Editing a minibinder against very short patch repair endonuclease

The target, bacterial very short patch repair endonuclease: MADFLTPAQRSERMSRIKSRDTKPELVLRSAMHRKGFRFRVNDTRLPGKPDIVFPKYRAAVFVHGCFWHRHPGCSIATTPKSNTAFWMEKFDRNVARDARSREALEASGWRVFTVWECDLKSSAKIAEAAARLAEQLLASRPTGHAEV

The starting design, an 88-residue minibinder: SKIEKAKEIVKEYIELAKEPLSKDELLDAIYNVDDLAEDLFPKGGLSEKEAMAIDEVASKVDEDMSEKDLAAAFKKLAKKLEKILDEQ

Computed backbone of the complex, before any changes:
């Protein structure tokens, strides 16, 4: 009999492979960790598999490439002049998938944040993006207490 | 380079494809391979033609496909990306 991985071993292996990918979310995660935030990565149990999950704040974060996910007003989010119909259809599929993931998470009570890769291109920008995310997490915390 | 890193990563996905993955694991793996390819265009070393060729394979994936068909699609996508990367 072949020795197949268990479900837990498969999950760990899939997470390890993904973590080897060059991803701008790694620099954002580092910055958030240095600010004292604890998080989970690659949580496959959540719709859309958010890049970063902050359970304490019930927050899911997607780190999006500007070209592929169509960052509005961004100079990186160009449309190739050749094969335009192909690219528009591909971009529409990506945007629709992003919208479905957001809707599913929000319906389950999660707050959903997007961080664009253009905001992660320098140490100064990374620090600013992490500070903005931290402010949003803290400012929007559920107040939790029932007033009697 | 991004191309050399991607070559290493896609080999790991090809090895993962030998495992009996669940439907959800297959969909996740397919999206991860597609994301790996997306990092390589327009910057990262792939031409427009190469990026389009990978999407031709990825776009045939339907979340309602059987586990068997998703497993075949995952293998096909990973092998397609590997072939393109090896031609660099």

The site on the target combines hydrophobic residues (F4, L5, M14, I17), an aromatic cluster (W68, F86, W87) and many positive side chains, including R10, K18, R20, K49, K90, R93 and R97. Nothing here is measured in a laboratory: the structures and the effect of every edit are computed. Each variant is made from and compared with the current lead, initially the starting design. Edited positions always belong to the binder.

Q: What happens with Y to W at position 31, in helix 2, and D to H at position 55, in helix 3?

A: The variant is a better predicted binder and becomes the current lead. W31 rests against target R97, as the tyrosine did. H55 gives up the aspartate's salt bridges to target K90 and R93 and lies against target W68 and K90. Ring packing may compensate for the lost charge, but neither edit is tested alone.

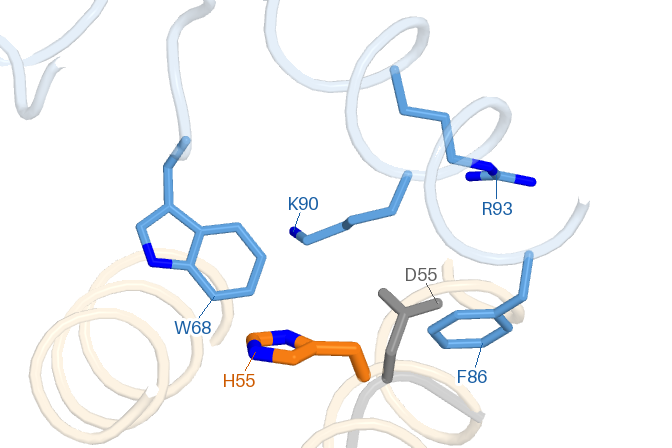
D to H at position 55 near target W68, F86, K90 and R93, with the old side chain gray, the new one orange and target residues blue. Throughout, dashed lines are the polar contacts of just the one model drawn; the text follows the consensus of the predictions, so the two can differ.

Q: How does the design fare with E to D at position 15, A to L at 29, E to L at 38 and F to Y at 41?

A: The modelled interface deteriorates sharply, and the binder cannot be placed reliably. In the current lead, position 15 makes no lasting contact, A29 grazes target M14, and F41 sits against target F67, W68 and W87. E38 pairs with target K90 and hydrogen-bonds to target N94. Leucine can do neither, a plausible cost among several.

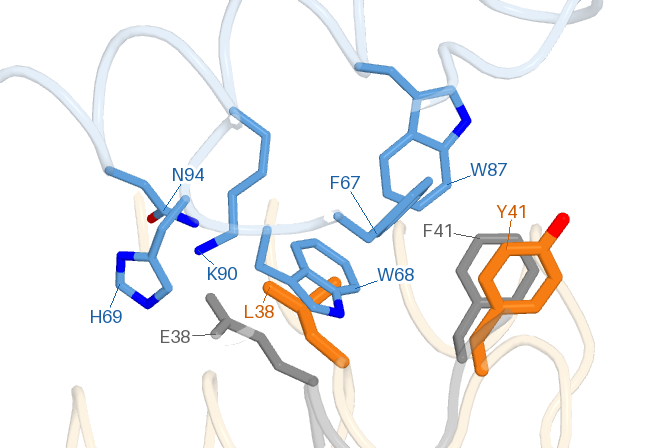
F to Y at position 41 and E to L at 38, laid onto the earlier pose near target W68, W87, K90 and N94.

Q: What does S to W at position 59, in helix 3, do?

A: This variant is predicted to bind more weakly. The serine only brushes target R93, whereas the tryptophan spreads over target F86, E89, K90 and R93. The contacts do not explain the loss, but they show that covering more surface is no guarantee of improvement.

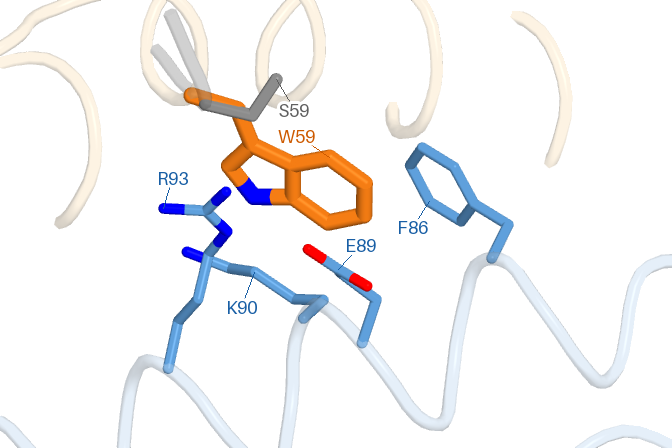
S to W at position 59 with target F86, E89, K90 and R93.

Q: What follows from E to T at position 38 and P to V at 42, both in helix 2?

A: The pair is computed to be strongly unfavorable, leaving no trustworthy binding arrangement. Threonine is uncharged and probably too short to replace the links from E38 to target K90 and N94. The proline that touched target F67 is also gone. Both new residues branch close to the backbone, which could strain the helix.

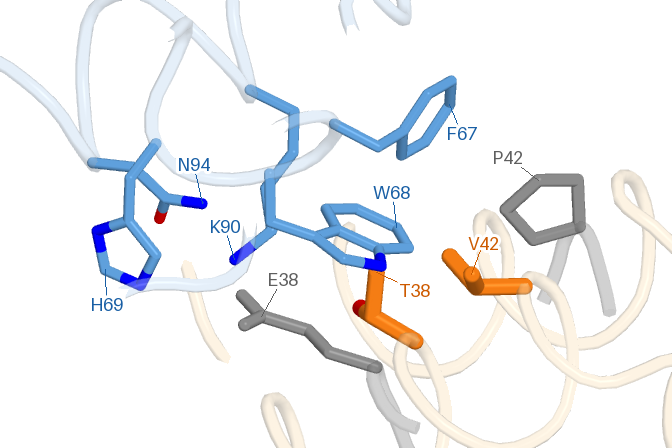
E to T at position 38 and P to V at 42, laid onto the earlier pose near target F67, W68, K90 and N94.

Q: What is the effect of E to R at position 8, in helix 1, with H to P at 55?

A: The result is a much poorer predicted binder. Reversing the charge at position 8 removes a salt bridge to target R20. P55 touches target F86 and K90 but loses target W68, and proline tends to disrupt a helix. Either edit could be responsible.

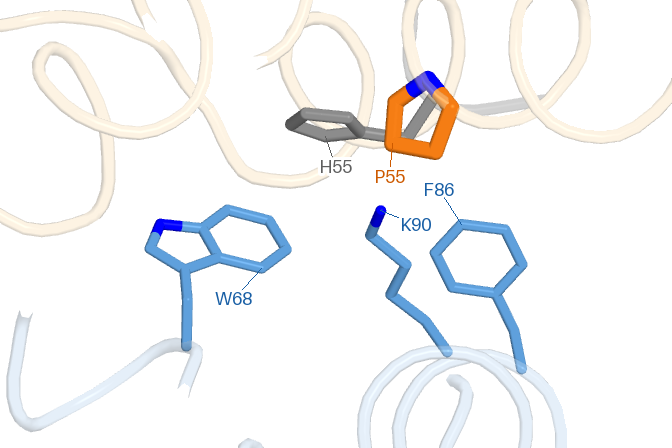
H to P at position 55 with target W68, F86 and K90.

Q: How does A to I at position 29, in helix 2, turn out?

A: The variant is predicted to bind far more weakly. Isoleucine presses against target M14, which alanine only skims, but binder W31 loses target R97 and binder F41 loses target F67. The extra bulk may shift helix 2 at the expense of contacts farther along it.

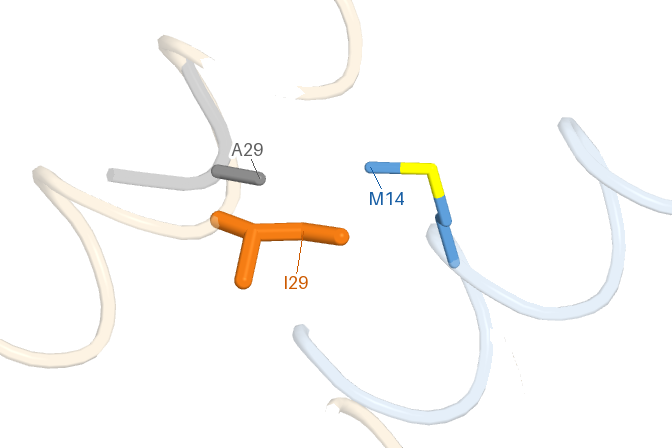
A to I at position 29 with target M14.

Q: What about A to L at position 51, in helix 3?

A: The modelled interface improves, and L51 is carried forward into the current lead. Alanine hardly reaches target W87, while leucine contacts target W68, F86 and W87 together. A larger nonpolar side chain probably fills spare room among these rings. The gain comes despite a lost salt bridge between binder D28 and target K49.

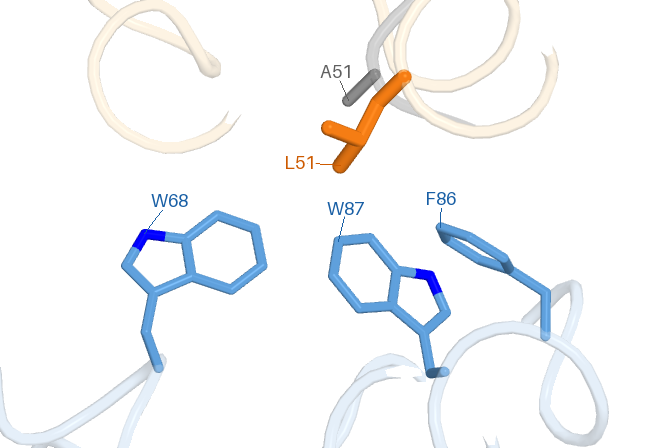
A to L at position 51 with target W68, F86 and W87.

Q: What comes of W to D at position 31 with E to H at 48, in helix 3?

A: This combination is computed to be highly unfavorable. D31 gains a salt bridge to target R97. H48 keeps the glutamate's hydrogen bond to target W87 and adds contact with target F86, but loses the hydrogen bond to target N83. That loss or the missing ring at position 31 may matter, though the contacts hardly account for so large a drop.

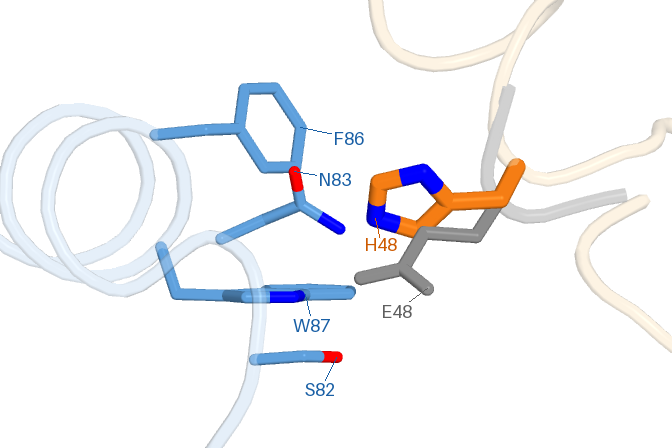
E to H at position 48 with target S82, N83, F86 and W87.

Q: How do D to P at position 35 and D to Y at 39, both in helix 2, fare?

A: They give a far poorer predicted binder, with no dependable placement on the target. In the current lead, D35 pairs with target R97 and D39 with target R20. The edits remove both negative charges and put proline inside a helix, so charge pairing and fold may both suffer.

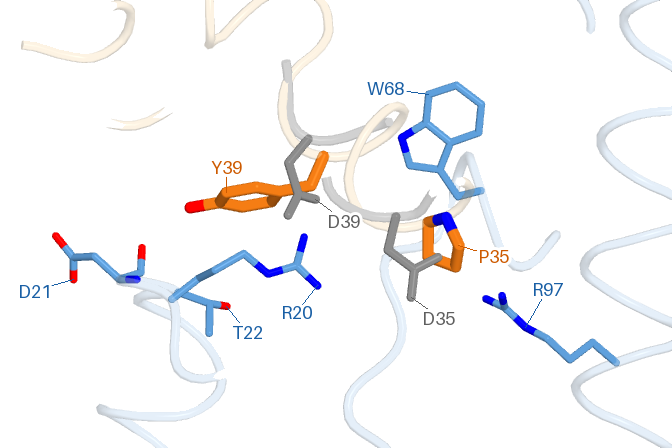
D to P at position 35 and D to Y at 39, laid onto the earlier pose near target R20, D21 and R97.

Q: What happens with W to F at position 31, E to D at 38, D to G at 39 and A to V at 58?

A: The modelled interface deteriorates. F31 still meets target R97, and V58 keeps a backbone hydrogen bond to target R93. The shorter D38 retains the salt bridge to target K90 but loses the hydrogen bond to target N94, while G39 gives up the pairing with target R20. These losses, or glycine loosening the helix, could explain the decline.

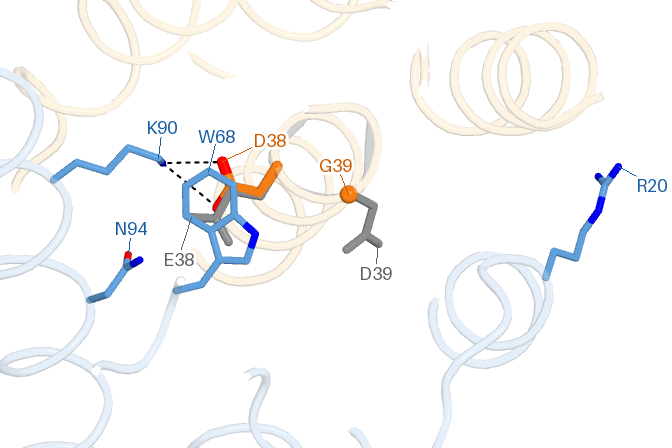
E to D at position 38 and D to G at 39 with target R20, W68, K90 and N94.

Q: What results from P to D at position 20, N to D at 32, D to E at 35 and E to A at 38?

A: The variant is predicted to bind much more weakly. In the loop after helix 1, D20 loses the proline's contact with target F4. D32, like the asparagine, only grazes target K18. E35 loses its links to target R20 and R97, and A38 stays against target W68 but loses target K90 and N94. The damage may well be shared.

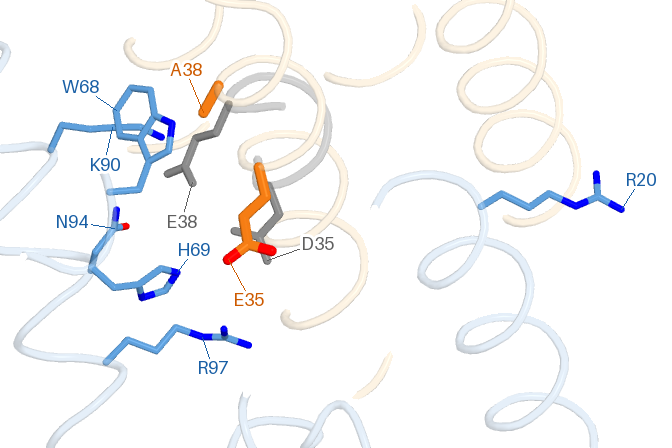
E to A at position 38 and D to E at 35 with target R20, W68, K90, N94 and R97.

Q: What does K to E at position 5, in helix 1, do?

A: The edit is computed to be unfavorable. Neither side chain makes lasting contact with the target. Binder S59 and V61 lose their hold on target R93 while binder D28 regains target K49, so any cause seems indirect. Adding negative charge does not automatically help against this positive site.

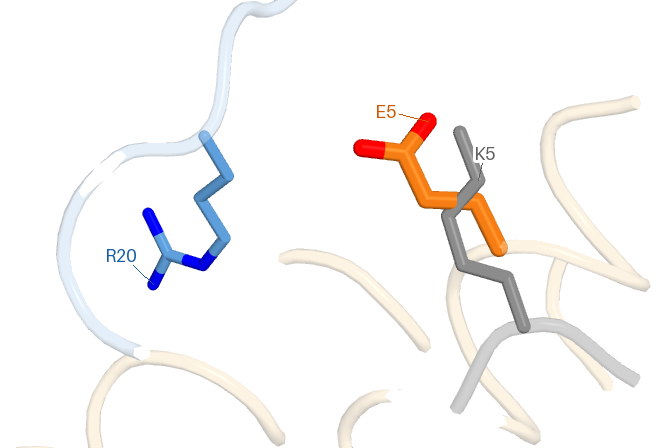
K to E at position 5 near target R20, with the old binder laid onto the new pose.

Q: How does the design respond to Y to E at position 13, in helix 1?

A: Predicted binding is essentially unchanged, and the current lead stays. The tyrosine's contact with target I17 gives way to a faint one with target M14. Binder E19 and P20 lose target L5 and F4, respectively, but E19 gains a salt bridge to target R10, which may offset the losses.

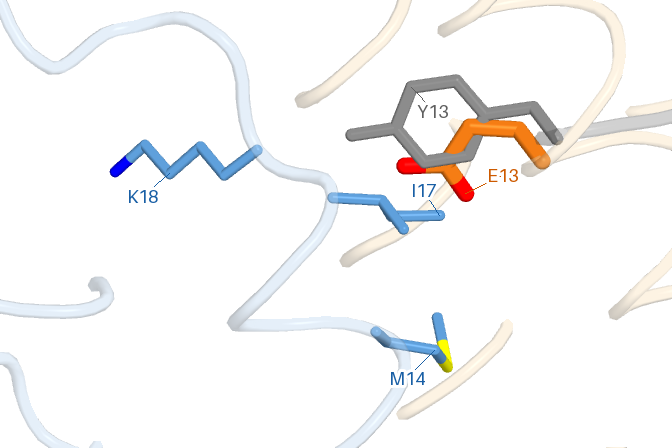
Y to E at position 13 with target M14, I17 and K18.

Q: What is the outcome of L to E at position 36, E to F at 38, F to I at 41 and M to K at 52?

A: The modelled interface deteriorates severely, and the binder's position becomes uncertain. L36 has little contact to lose, but the other edits replace the polar links of E38, the F41 ring against target W68 and W87, and the nonpolar M52 against target N83 and F86. Disturbing so much around the aromatic cluster is a likely cause.

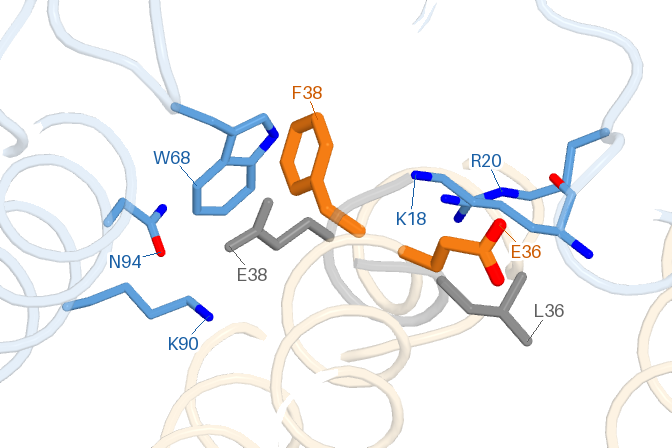
E to F at position 38 and L to E at 36, laid onto the earlier pose near target R20, W68, K90 and N94.

Q: What happens with W to Y at position 31, N to D at 32, P to T at 42 and H to D at 55?

A: The variant is predicted to bind more tightly and becomes the current lead with all four edits. D32 forms salt bridges to target K18 and K49, and T42 hydrogen-bonds to target W68, where the proline no longer made contact. The other edits restore starting residues: Y31 still lies on target R97, and D55 trades a hydrogen bond to target E89 for salt bridges to target K90 and R93. Better charge matching plausibly helps, but no edit is isolated, and D32 also appears in an earlier losing variant.

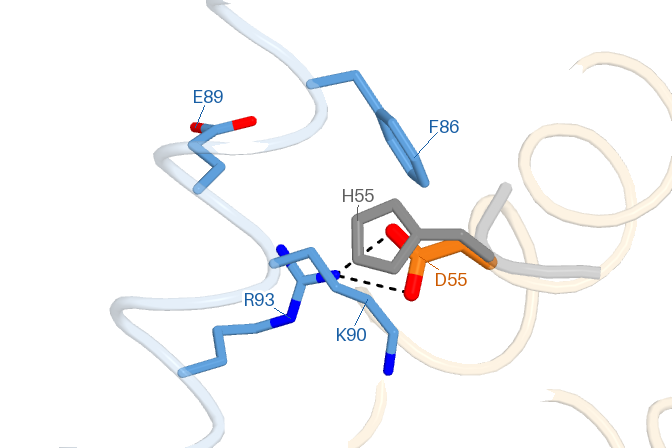
H to D at position 55 with target F86, E89, K90 and R93.

Q: What about D to E at position 32, E to Q at 38, K to R at 43 and D to E at 55?

A: The modelled interface is about as good as before, so the current lead is kept. E32 touches target I17 and K18 but loses its salt bridges. Q38 hydrogen-bonds to target K90 and N94, E55 keeps the pairing with target K90 and R93, and position 43 stays clear of the target. This suggests that reach and hydrogen bonding at position 38 may matter more than charge.

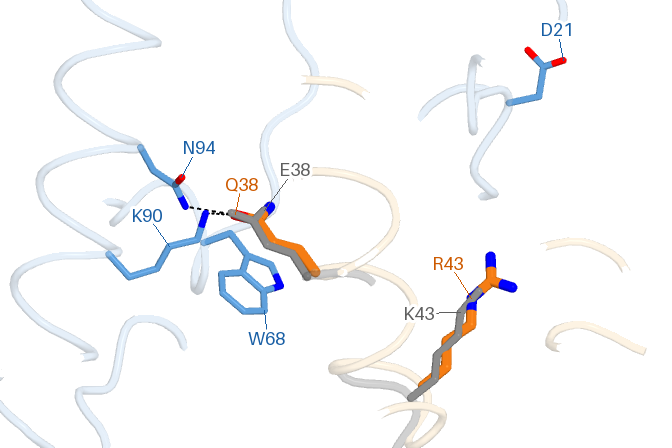
E to Q at position 38 and K to R at 43 with target D21, W68, K90 and N94.

The best design overall is a far better predicted binder than the start, with a confidently modelled interface. It differs by N to D at position 32, P to T at 42 and A to L at 51.

Its sequence: SKIEKAKEIVKEYIELAKEPLSKDELLDAIYDVDDLAEDLFTKGGLSEKELMAIDEVASKVDEDMSEKDLAAAFKKLAKKLEKILDEQ

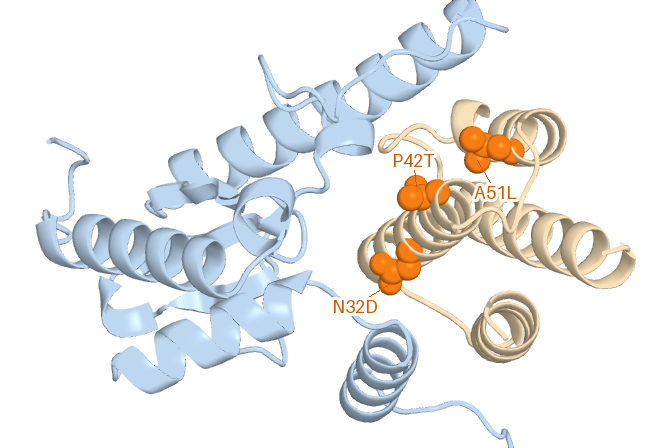
The whole final complex, target pale blue and binder pale orange, with side chains that differ from the start as orange spheres.

The predictions favor nonpolar side chains against the target's aromatic cluster. Leucine at binder position 51 has the clearest support, flanked by F41 and M52. Nearby, binder T42 and E48 supply hydrogen bonds, and position 38 appears to need a long polar side chain, glutamate or glutamine, reaching target K90 and N94, although it is never edited alone.

Around this core, the predictions favor acids placed beside positive target residues: binder E8 and E12 at R20, E25 at R10, D32 at K18 and K49, D35 at R97, and D55 at K90 and R93, though histidine also serves at 55. Every lead keeps an aromatic ring at binder position 31, while binder Y13 seems replaceable. The predictions argue against added bulk at positions 29 and 59 and glutamate at 5 and, less certainly because other edits accompany them, against proline at 35 or 55 and short or nonpolar residues at 38.